# Nanobody replacements against a BolA family transcriptional regulator

Target, a BolA family transcriptional regulator from Alphaproteobacteria: MTKGERKKRIEKILIENFKPEHLNIVDDSKSHSGHMEASSDGETHYNIEIESDAFTGKNRIERERMIYKLLEKEFQTGLHALSLKFRN

Starting nanobody (VHH), numbered sequentially along the chain: EVQLQESGGGLVQAGGSLRLSCAASGSISSADLMGWYRQAPGKQREVVAVIFRGGATNYVDSVKGRFTISRDNAKNTVYLQMNSLKPEDTAVYYCNVFSDGPGGIDEWGKGTLVTVSS

A model of the two together, with the target as the first chain:
Amino acid sequence: MTKGERKKRIEKILIENFKPEHLNIVDDSKSHSGHMEASSDGETHYNIEIESDAFTGKNRIERERMIYKLLEKEFQTGLHALSLKFRN
Amino acid sequence: EVQLQESGGGLVQAGGSLRLSCAASGSISSADLMGWYRQAPGKQREVVAVIFRGGATNYVDSVKGRFTISRDNAKNTVYLQMNSLKPEDTAVYYCNVFSDGPGGIDEWGKGTLVTVSS
């Protein structure tokens, strides 16, 4: 586990799969008292704001599932919480 | 063709607790994602909590620290423990079991009403 590597992996995955017109990823681990099993680097809680044409015609649940599927490995390896905001 | 039946809803005073159960008619061990969703009057259905095949979970911010999702594959059941309930938690709660790909499932329960009075 290295500092910032999960954020970079998530960013790369989302860019490659959605080519978003807007993408903002914020590590929010420290505001959630992330001292459980947490590395000193955090990386357990993220707020993601995204806008992409790939979401056209999809409802919020469908959009969330697309992201959850792509990030399942991160959830298996230490991602504890993901908050999603879709701008369109 | 898995069928889902929710139970455990009802009327509760603010600050109270409820435990929702979602019983499946078949195995849920192959599901990629299971979860609880809710729909309040005049609003779209929204995610409350999800649990992945591997046991990882995710919650909407408004319920973090108050709700706990869990599953029991031996009983083919998904649970939502709801503590410190607030009037804004009032909604119909739906269980969902989802698996992508060939032979995948996307099954919803019929919903159970939770009413939280002040």
């Amino acid at each position: 586990m290295t500092k910032g590597e999960r954020k970079k992996r998530i960013e790369k995955i989302l860019i490659e799969n959605f080519k978003p017109e807007h993408l903002n990823i914020v590590d929010d681990s420290k505001s959630h008292s992330g001292h459980m099993e947490a590395s000193s680097d955090g990386e357990t809680h993220y707020n993601i704001e995204i806008e992409s044409d790939a979401f056209t015609g999809k409802n919020r649940i469908e959009r969330e599932r697309m992201i959850y599927k792509l990030l399942e490995k991160e959830f298996q390896t230490g991602l504890h919480a993901l908050s999603l905001k879709f701008r369109n | 063709e898995v069928q889902l039946q929710e139970s455990g809803g009802g009327l509760v005073q603010a600050g109270g607790s409820l435990r929702l159960s979602c019983a499946a008619s078949g195995s849920i061990s192959s599901a990629d994602l299971m979860g609880w969703y809710r729909q309040a009057p005049g609003k779209q259905r929204e995610v409350v909590a999800v649990i992945f095949r591997g046991g990882a979970t995710n919650y909407v911010d408004s319920v973090k620290g108050r709700f706990t999702i869990s599953r029991d594959n031996a009983k083919n059941t998904v649970y939502l423990q709801m503590n410190s309930l607030k009037p804004e938690d009032t909604a119909v709660y739906y269980c969902n079991v989802f698996s992508d790909g060939p032979g995948g499932i996307d099954e919803w329960g019929k919903g159970t009403l939770v009413t939280v009075s002040s």

All structures and changes in binding described here came from computation, not measurement.

## Trial 1: N58R

The binder's N58, in CDR2, hydrogen-bonded to the target's Y68 and the backbone of L82, and lay against F75, A81 and L82. Replacing it with arginine was computed to be unfavorable. The variant had no reliable pose, and a long, charged side chain may have fitted poorly among these largely nonpolar neighbors. The starting design remained the template.

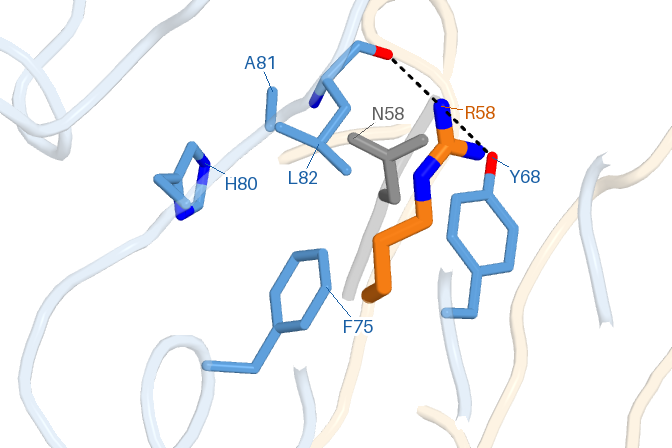
N58R beside the target's Y68, F75 and L82, with the old side chain gray, the new one orange and target residues blue. These views use one predicted model apiece and draw its polar contacts as dashes; the text goes by what most predictions agree on, which may be fewer bonds.

## Trial 2: N58I and F98Y

Isoleucine replaced the binder's N58, with its polar and nonpolar contacts around target Y68 and L82, while tyrosine replaced F98 in CDR3, which rested on target R65. The pair brought a predicted gain and became the template.

I58 packed against Y68 and F75 without the old hydrogen bonds, and Y98 stayed on R65. The binder's D32 gained a salt bridge with target K69, and its L33 reached R65. Binder V47, V50 and D61 lost contacts with target E64, Y68 and S83, respectively. A nonpolar residue plausibly suited the aromatic patch, but this trial could not apportion the credit.

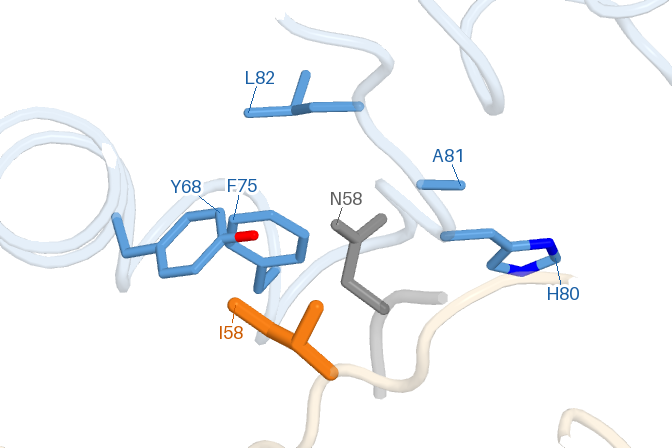
N58I with the target's Y68, F75, H80, A81 and L82.

## Trial 3: D32N

In CDR1, the binder's D32 lay against target K69 and formed a salt bridge with it. Its neutral counterpart, asparagine, was predicted to be damaging and was not kept. N32 made no lasting contact with the target, and binder D61 lost a hydrogen bond to target H32. Since the two side chains are similar in shape, the missing charge was the likely cause.

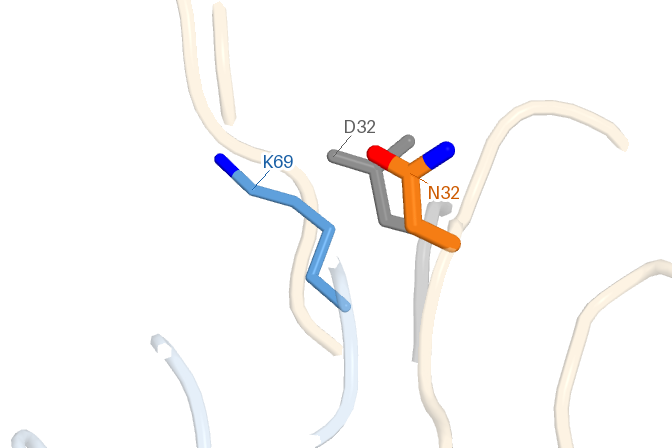
D32N next to the target's K69.

## Trial 4: Y59F

This replacement removed the hydroxyl from the binder's Y59, a CDR2 residue with no steady target contact in the template. It was predicted to be tolerated, with no real change, and the template stood. F59 only grazed target H80 and A81. The binder's K64 reached H80, while its D61 lost the bond to target H32 and its D100 stopped packing against K69. The hydroxyl apparently mattered little.

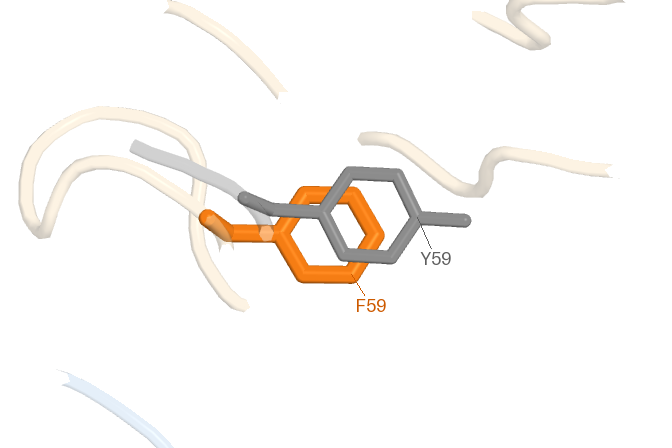
Y59F, with no target residue near enough to be drawn.

## Trial 5: Y59F and Y98F

Phenylalanine replaced both the binder's Y59, which had no consistent contact, and its Y98, which leaned on target R65. The result was computed to be neutral, leaving the template unchanged. F59 stayed clear of the target and F98 still lay on R65. With Y59F neutral alone, the hydroxyl at 98 also seemed dispensable, which indirectly pointed to N58I as the source of the gain in trial 2.

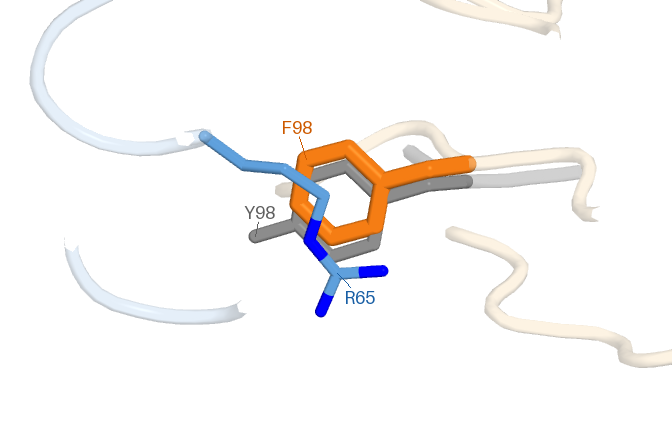
Y98F against the target's R65.

## Trial 6: L33Q

The binder's L33, in CDR1, packed against target R65 and was exchanged for polar glutamine. A predicted loss followed, and leucine stayed. Q33 still touched R65 and binder V50 regained target Y68, but binder D32 and D100 no longer packed against K69. A nonpolar side chain probably fitted better along the hydrocarbon portion of the arginine and helped seat the nearby acids.

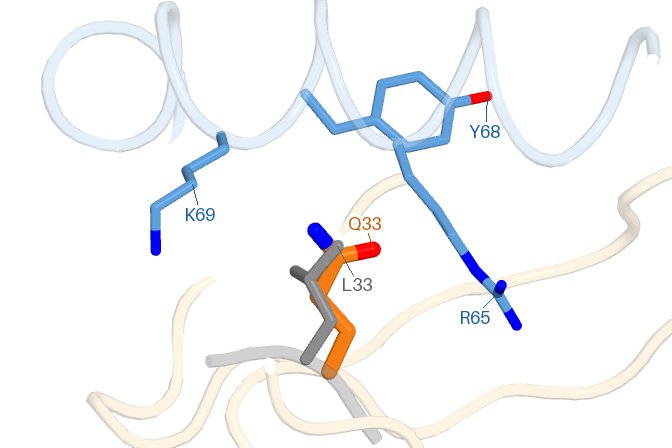
L33Q among the target's R65, Y68 and K69.

## Trial 7: L33M and Y59F

Methionine took the place of the binder's L33 on target R65, together with phenylalanine at the noncontacting Y59. The combination was predicted to be tolerated but offered no advantage over the template, which was retained. M33 reached both R65 and K69, and F59 brushed H80 and A81. Binder K64 met target H80, while D100 lost its packing on K69. Methionine's success as a stand-in, where glutamine had fallen short, suggested that nonpolar character mattered more than exact shape at 33.

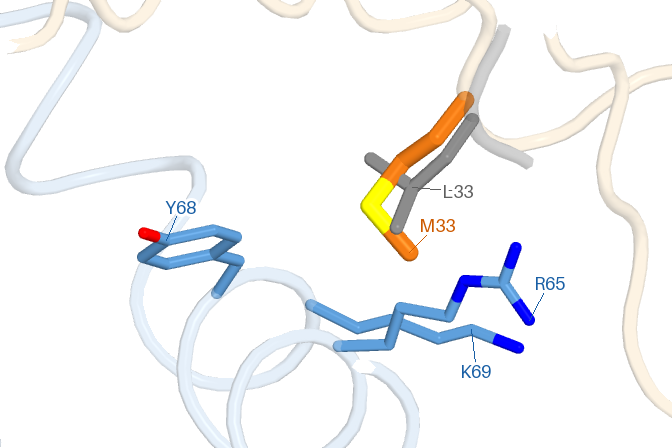
L33M with the target's R65, Y68 and K69.

## Trial 8: D100I

The binder's D100, in CDR3, both packed against target K69 and formed a salt bridge with it. Isoleucine here was computed to be unfavorable and was dropped. I100 preserved the packing but could not pair with the charge. Elsewhere, binder V50 gained contact with target Y68, and binder D61 lost its bond to target H32. Nonpolar contact with the lysine seemed a poor substitute for the salt bridge.

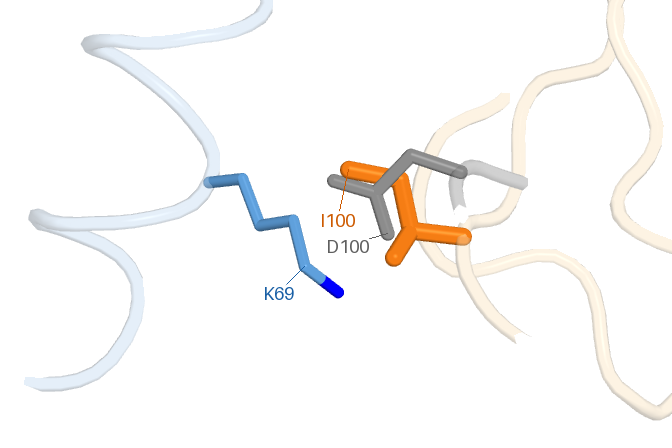
D100I beside the target's K69.

## Trial 9: L33R and D100E

Arginine replaced the binder's L33, which lay on target R65, and glutamate lengthened D100, a salt-bridge partner of target K69. Together they produced a large predicted loss, so neither was kept. No dependable pose emerged. Arginine may have been repelled by R65 and K69, whereas glutamate preserved the negative charge, but their effects could not be separated here.

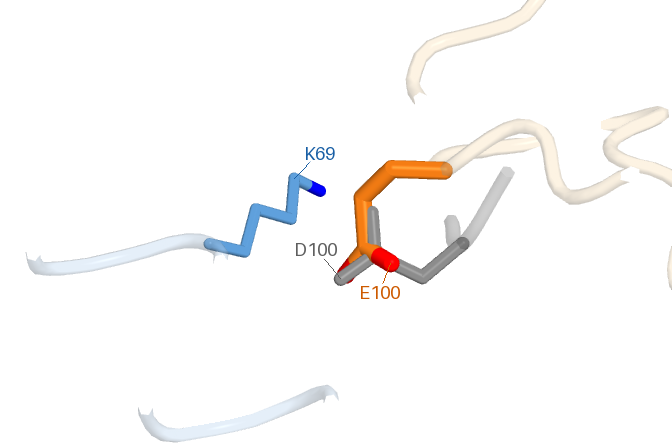
D100E overlaid on the earlier design's pose, near the target's K69.

## Trial 10: D100K

Lysine reversed the charge of the binder's D100, which paired with target K69. This was predicted to be severely damaging, and the template kept its aspartate. The variant could not be placed on the target with confidence. Removing the charge with isoleucine had cost less, consistent with lysine both breaking the salt bridge and adding repulsion.

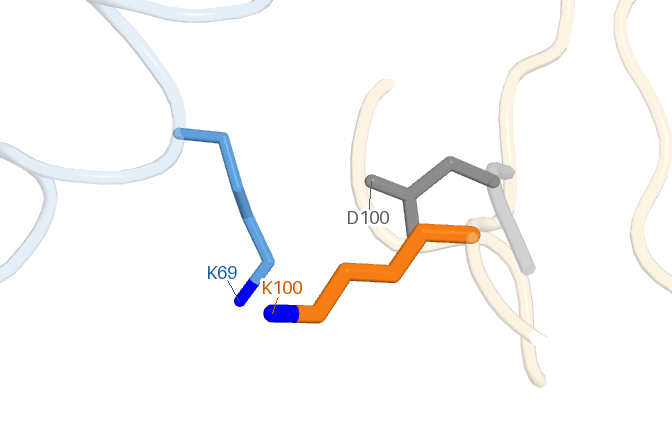
D100K near the target's K69.

## Trial 11: I58W

The binder's I58, nestled against target Y68 and F75, was enlarged to tryptophan. The replacement was computed to be strongly unfavorable and was discarded. W58 nevertheless touched both rings and added a hydrogen bond to the backbone of target H80, while binder D61 lost its bond to target H32. These contacts did not explain so large a loss. The bulky indole may have kept the surrounding surfaces from settling together.

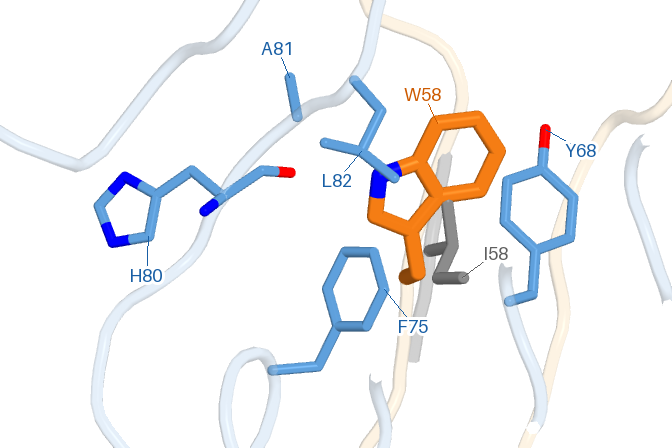
I58W amid the target's Y68, F75, H80, A81 and L82.

## Trial 12: L33R and I58A

The binder's L33, on target R65, became arginine, and its I58, on target Y68 and F75, shrank to alanine. The predicted loss was large, and the template did not change. Modelling gave no trustworthy pose. This trial shared L33R with trial 9, casting suspicion on a positive charge facing R65 and K69, but it left the effect of alanine unresolved.

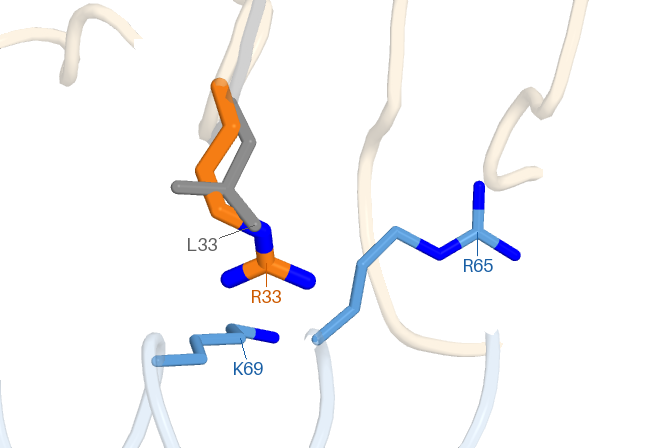
L33R superimposed on the earlier design's pose, with the target's R65 and K69.

## Trial 13: Y98V

Valine replaced the binder's Y98, whose ring rested on target R65. It was predicted to be highly damaging, and tyrosine was retained. V98 still touched R65, but binder D32 lost both its packing and its salt bridge with target K69. An aromatic ring probably offered the arginine a broader face, perhaps with cation–π attraction, and may also have helped hold CDR1 in place.

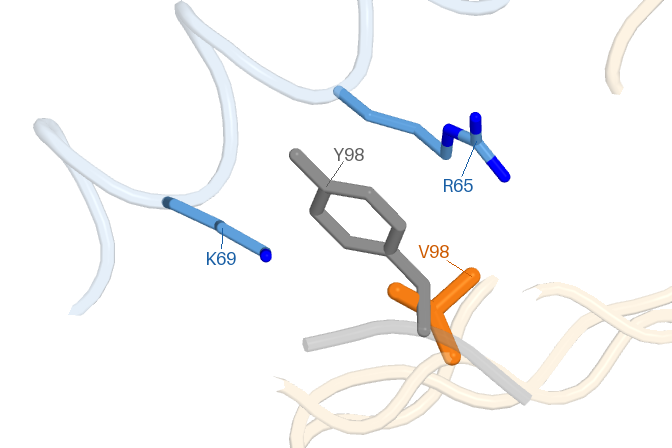
Y98V with the target's R65 and K69.

## Trial 14: I58A

Alanine alone replaced the binder's I58, which packed against target Y68 and F75. It was predicted to be advantageous, and this variant became the template.

A58 still reached both rings. In the framework, binder V47 gained a backbone hydrogen bond to target E64, and binder E46 formed a salt bridge with target R60, though it also approached the like charge of E64. Binder D100 lost its packing on K69 but kept the salt bridge. The small methyl group probably let the framework sit closer to the target. The result also implicated L33R as the cause of the loss in trial 12.

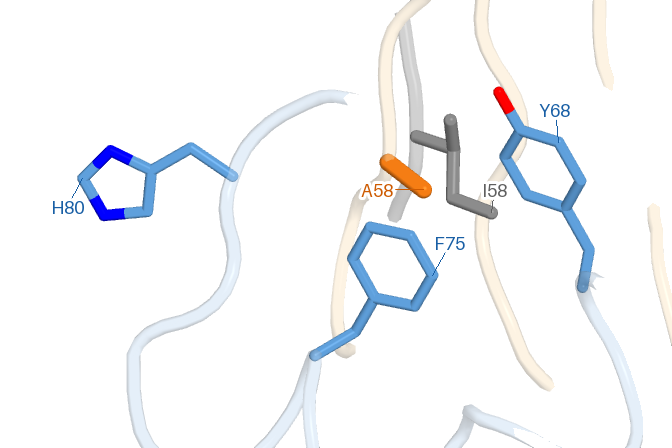
I58A beside the target's Y68, F75 and H80.

## Trial 15: D32N and A58L

Asparagine replaced the binder's D32, salt-bridged to target K69, and leucine replaced A58, which touched target Y68 and F75. The pair was computed to be very unfavorable and was not adopted. N32 had no steady contact, while L58 stayed against both rings. Binder L33 lost K69, and binder E46 drew away from target R60 and E64. D32N had already been costly alone, and renewed bulk at 58 may have added to the damage, though leucine was not tested separately.

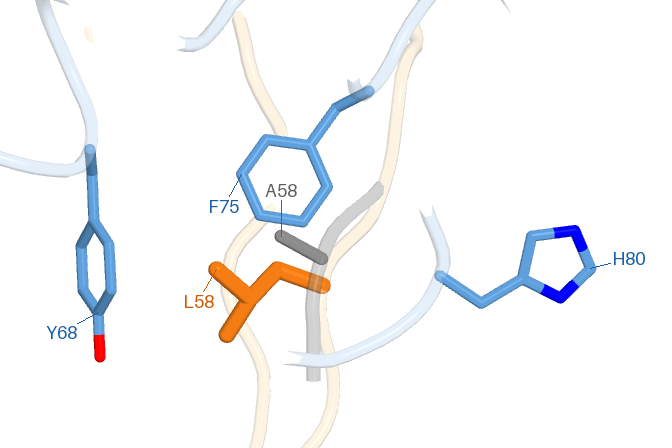
A58L with the target's Y68, F75 and H80.

## Trial 16: Y59I

In the current template, the binder's Y59 used its backbone to hydrogen-bond with target Y68 and with the backbone of H80 and L82. Changing it to isoleucine gave a predicted loss, so tyrosine stayed. I59 kept the bonds to H80 and L82 and packed against H80 and A81, but the bond to Y68 disappeared. Phenylalanine had been tolerated in the previous template, so an aromatic ring may support this stretch of backbone better than a branched aliphatic group.

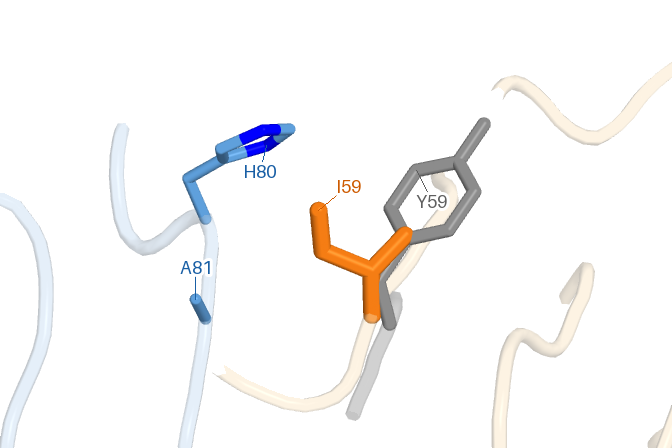
Y59I next to the target's H80 and A81.

## Trial 17: L33K

The binder's L33, now lying against both target R65 and K69, was replaced with lysine. This was computed to be strongly unfavorable and was set aside. No convincing pose was found, as with both variants carrying L33R. Here the positive replacement stood alone, strengthening the inference that the two basic target residues repelled a cation at this position.

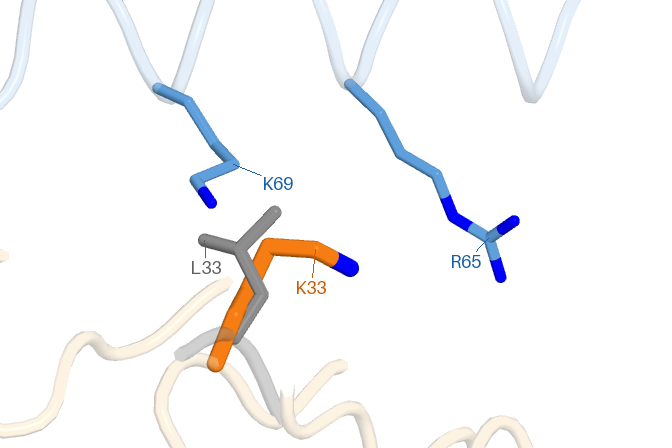
L33K laid over the earlier design's pose, beside the target's R65 and K69.

## Trial 18: Y98W

Tryptophan enlarged the ring of the binder's Y98, which sat on target R65. The predicted effect was neither a gain nor a loss, and the template kept tyrosine. W98 reached K69 as well as R65, but binder L33 gave up its own contact with K69, so the contact may simply have changed hands. Phenylalanine, tyrosine and tryptophan had all served here, unlike valine, suggesting that an aromatic face was the important feature.

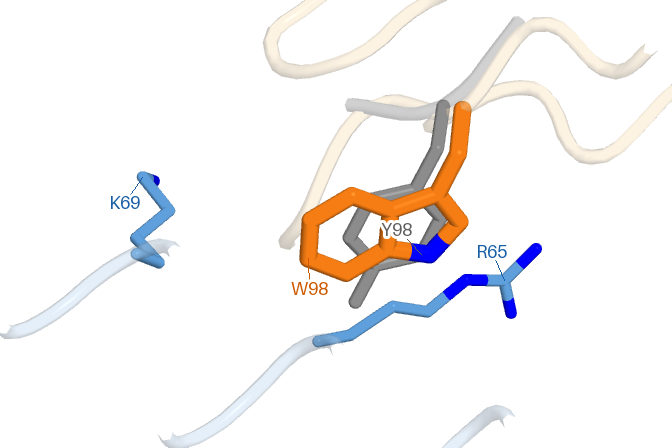
Y98W against the target's R65 and K69.

## Trial 19: F52N

The binder's F52, in CDR2, spanned target Y68, E72 and F75. Replacing it with asparagine caused a large predicted loss, and the template was left as it was. The variant had no reliable binding pose. A small polar amide probably could not cover the helical surface that the phenyl ring had buried.

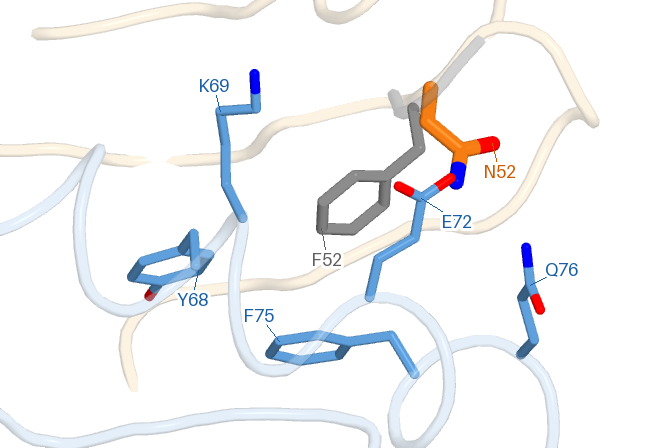
F52N placed on the earlier design's pose, with the target's Y68, K69, E72, F75 and Q76.

## The best design

The best design was the template from trial 14, which differed from the start by N58A and F98Y. It showed a large predicted gain over the starting nanobody, and its modelled interface was moderately confident.

Final sequence: EVQLQESGGGLVQAGGSLRLSCAASGSISSADLMGWYRQAPGKQREVVAVIFRGGATAYVDSVKGRFTISRDNAKNTVYLQMNSLKPEDTAVYYCNVYSDGPGGIDEWGKGTLVTVSS

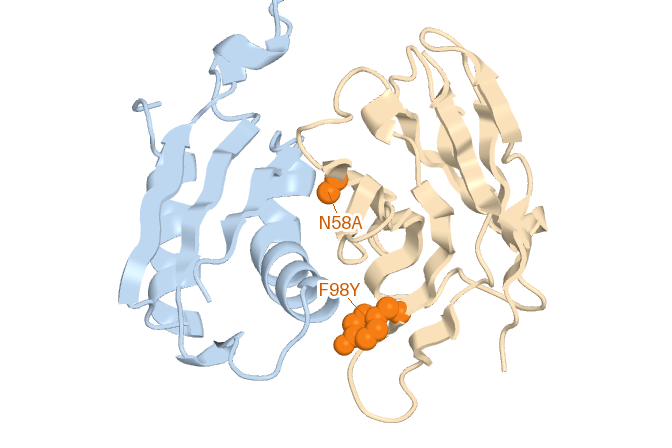
The whole final complex, with the target pale blue, the binder pale orange and the side chains that differ from the start as orange spheres.

## What the predictions favored

At the target's helical Y68 and F75, the predictions favored nonpolar side chains of the right size. Binder position 52 did far better with phenylalanine than with asparagine, while 58 did best with alanine. Arginine and tryptophan at 58 were unfavorable, even though tryptophan added a hydrogen bond. Beside it, binder Y59 paired through its backbone with target H80 and L82, and an aromatic side chain was preferred to isoleucine.

At the target's basic R65 and K69, the predictions favored acids for the charges and nonpolar or aromatic groups to lie along the side chains. That meant aspartate at binder 32 and 100, leucine or methionine at 33, and an aromatic ring at 98. Binder N96 and D106 also made polar contacts with R65, but were never varied.

The framework supplied much of the remaining modelled interface, also untested by replacement. Binder Y37, R45 and W108 surrounded target I61, binder E46 paired with target R60, and binder V47 met target E64 and Y68. Binder D61 and K64 reached target H32 and H80, respectively.

The changes that the predictions most clearly disfavored were a positive charge at binder 33 or 100, glutamine at 33, neutralizing either acid facing K69, removing the ring at 52 or 98, and crowding position 58.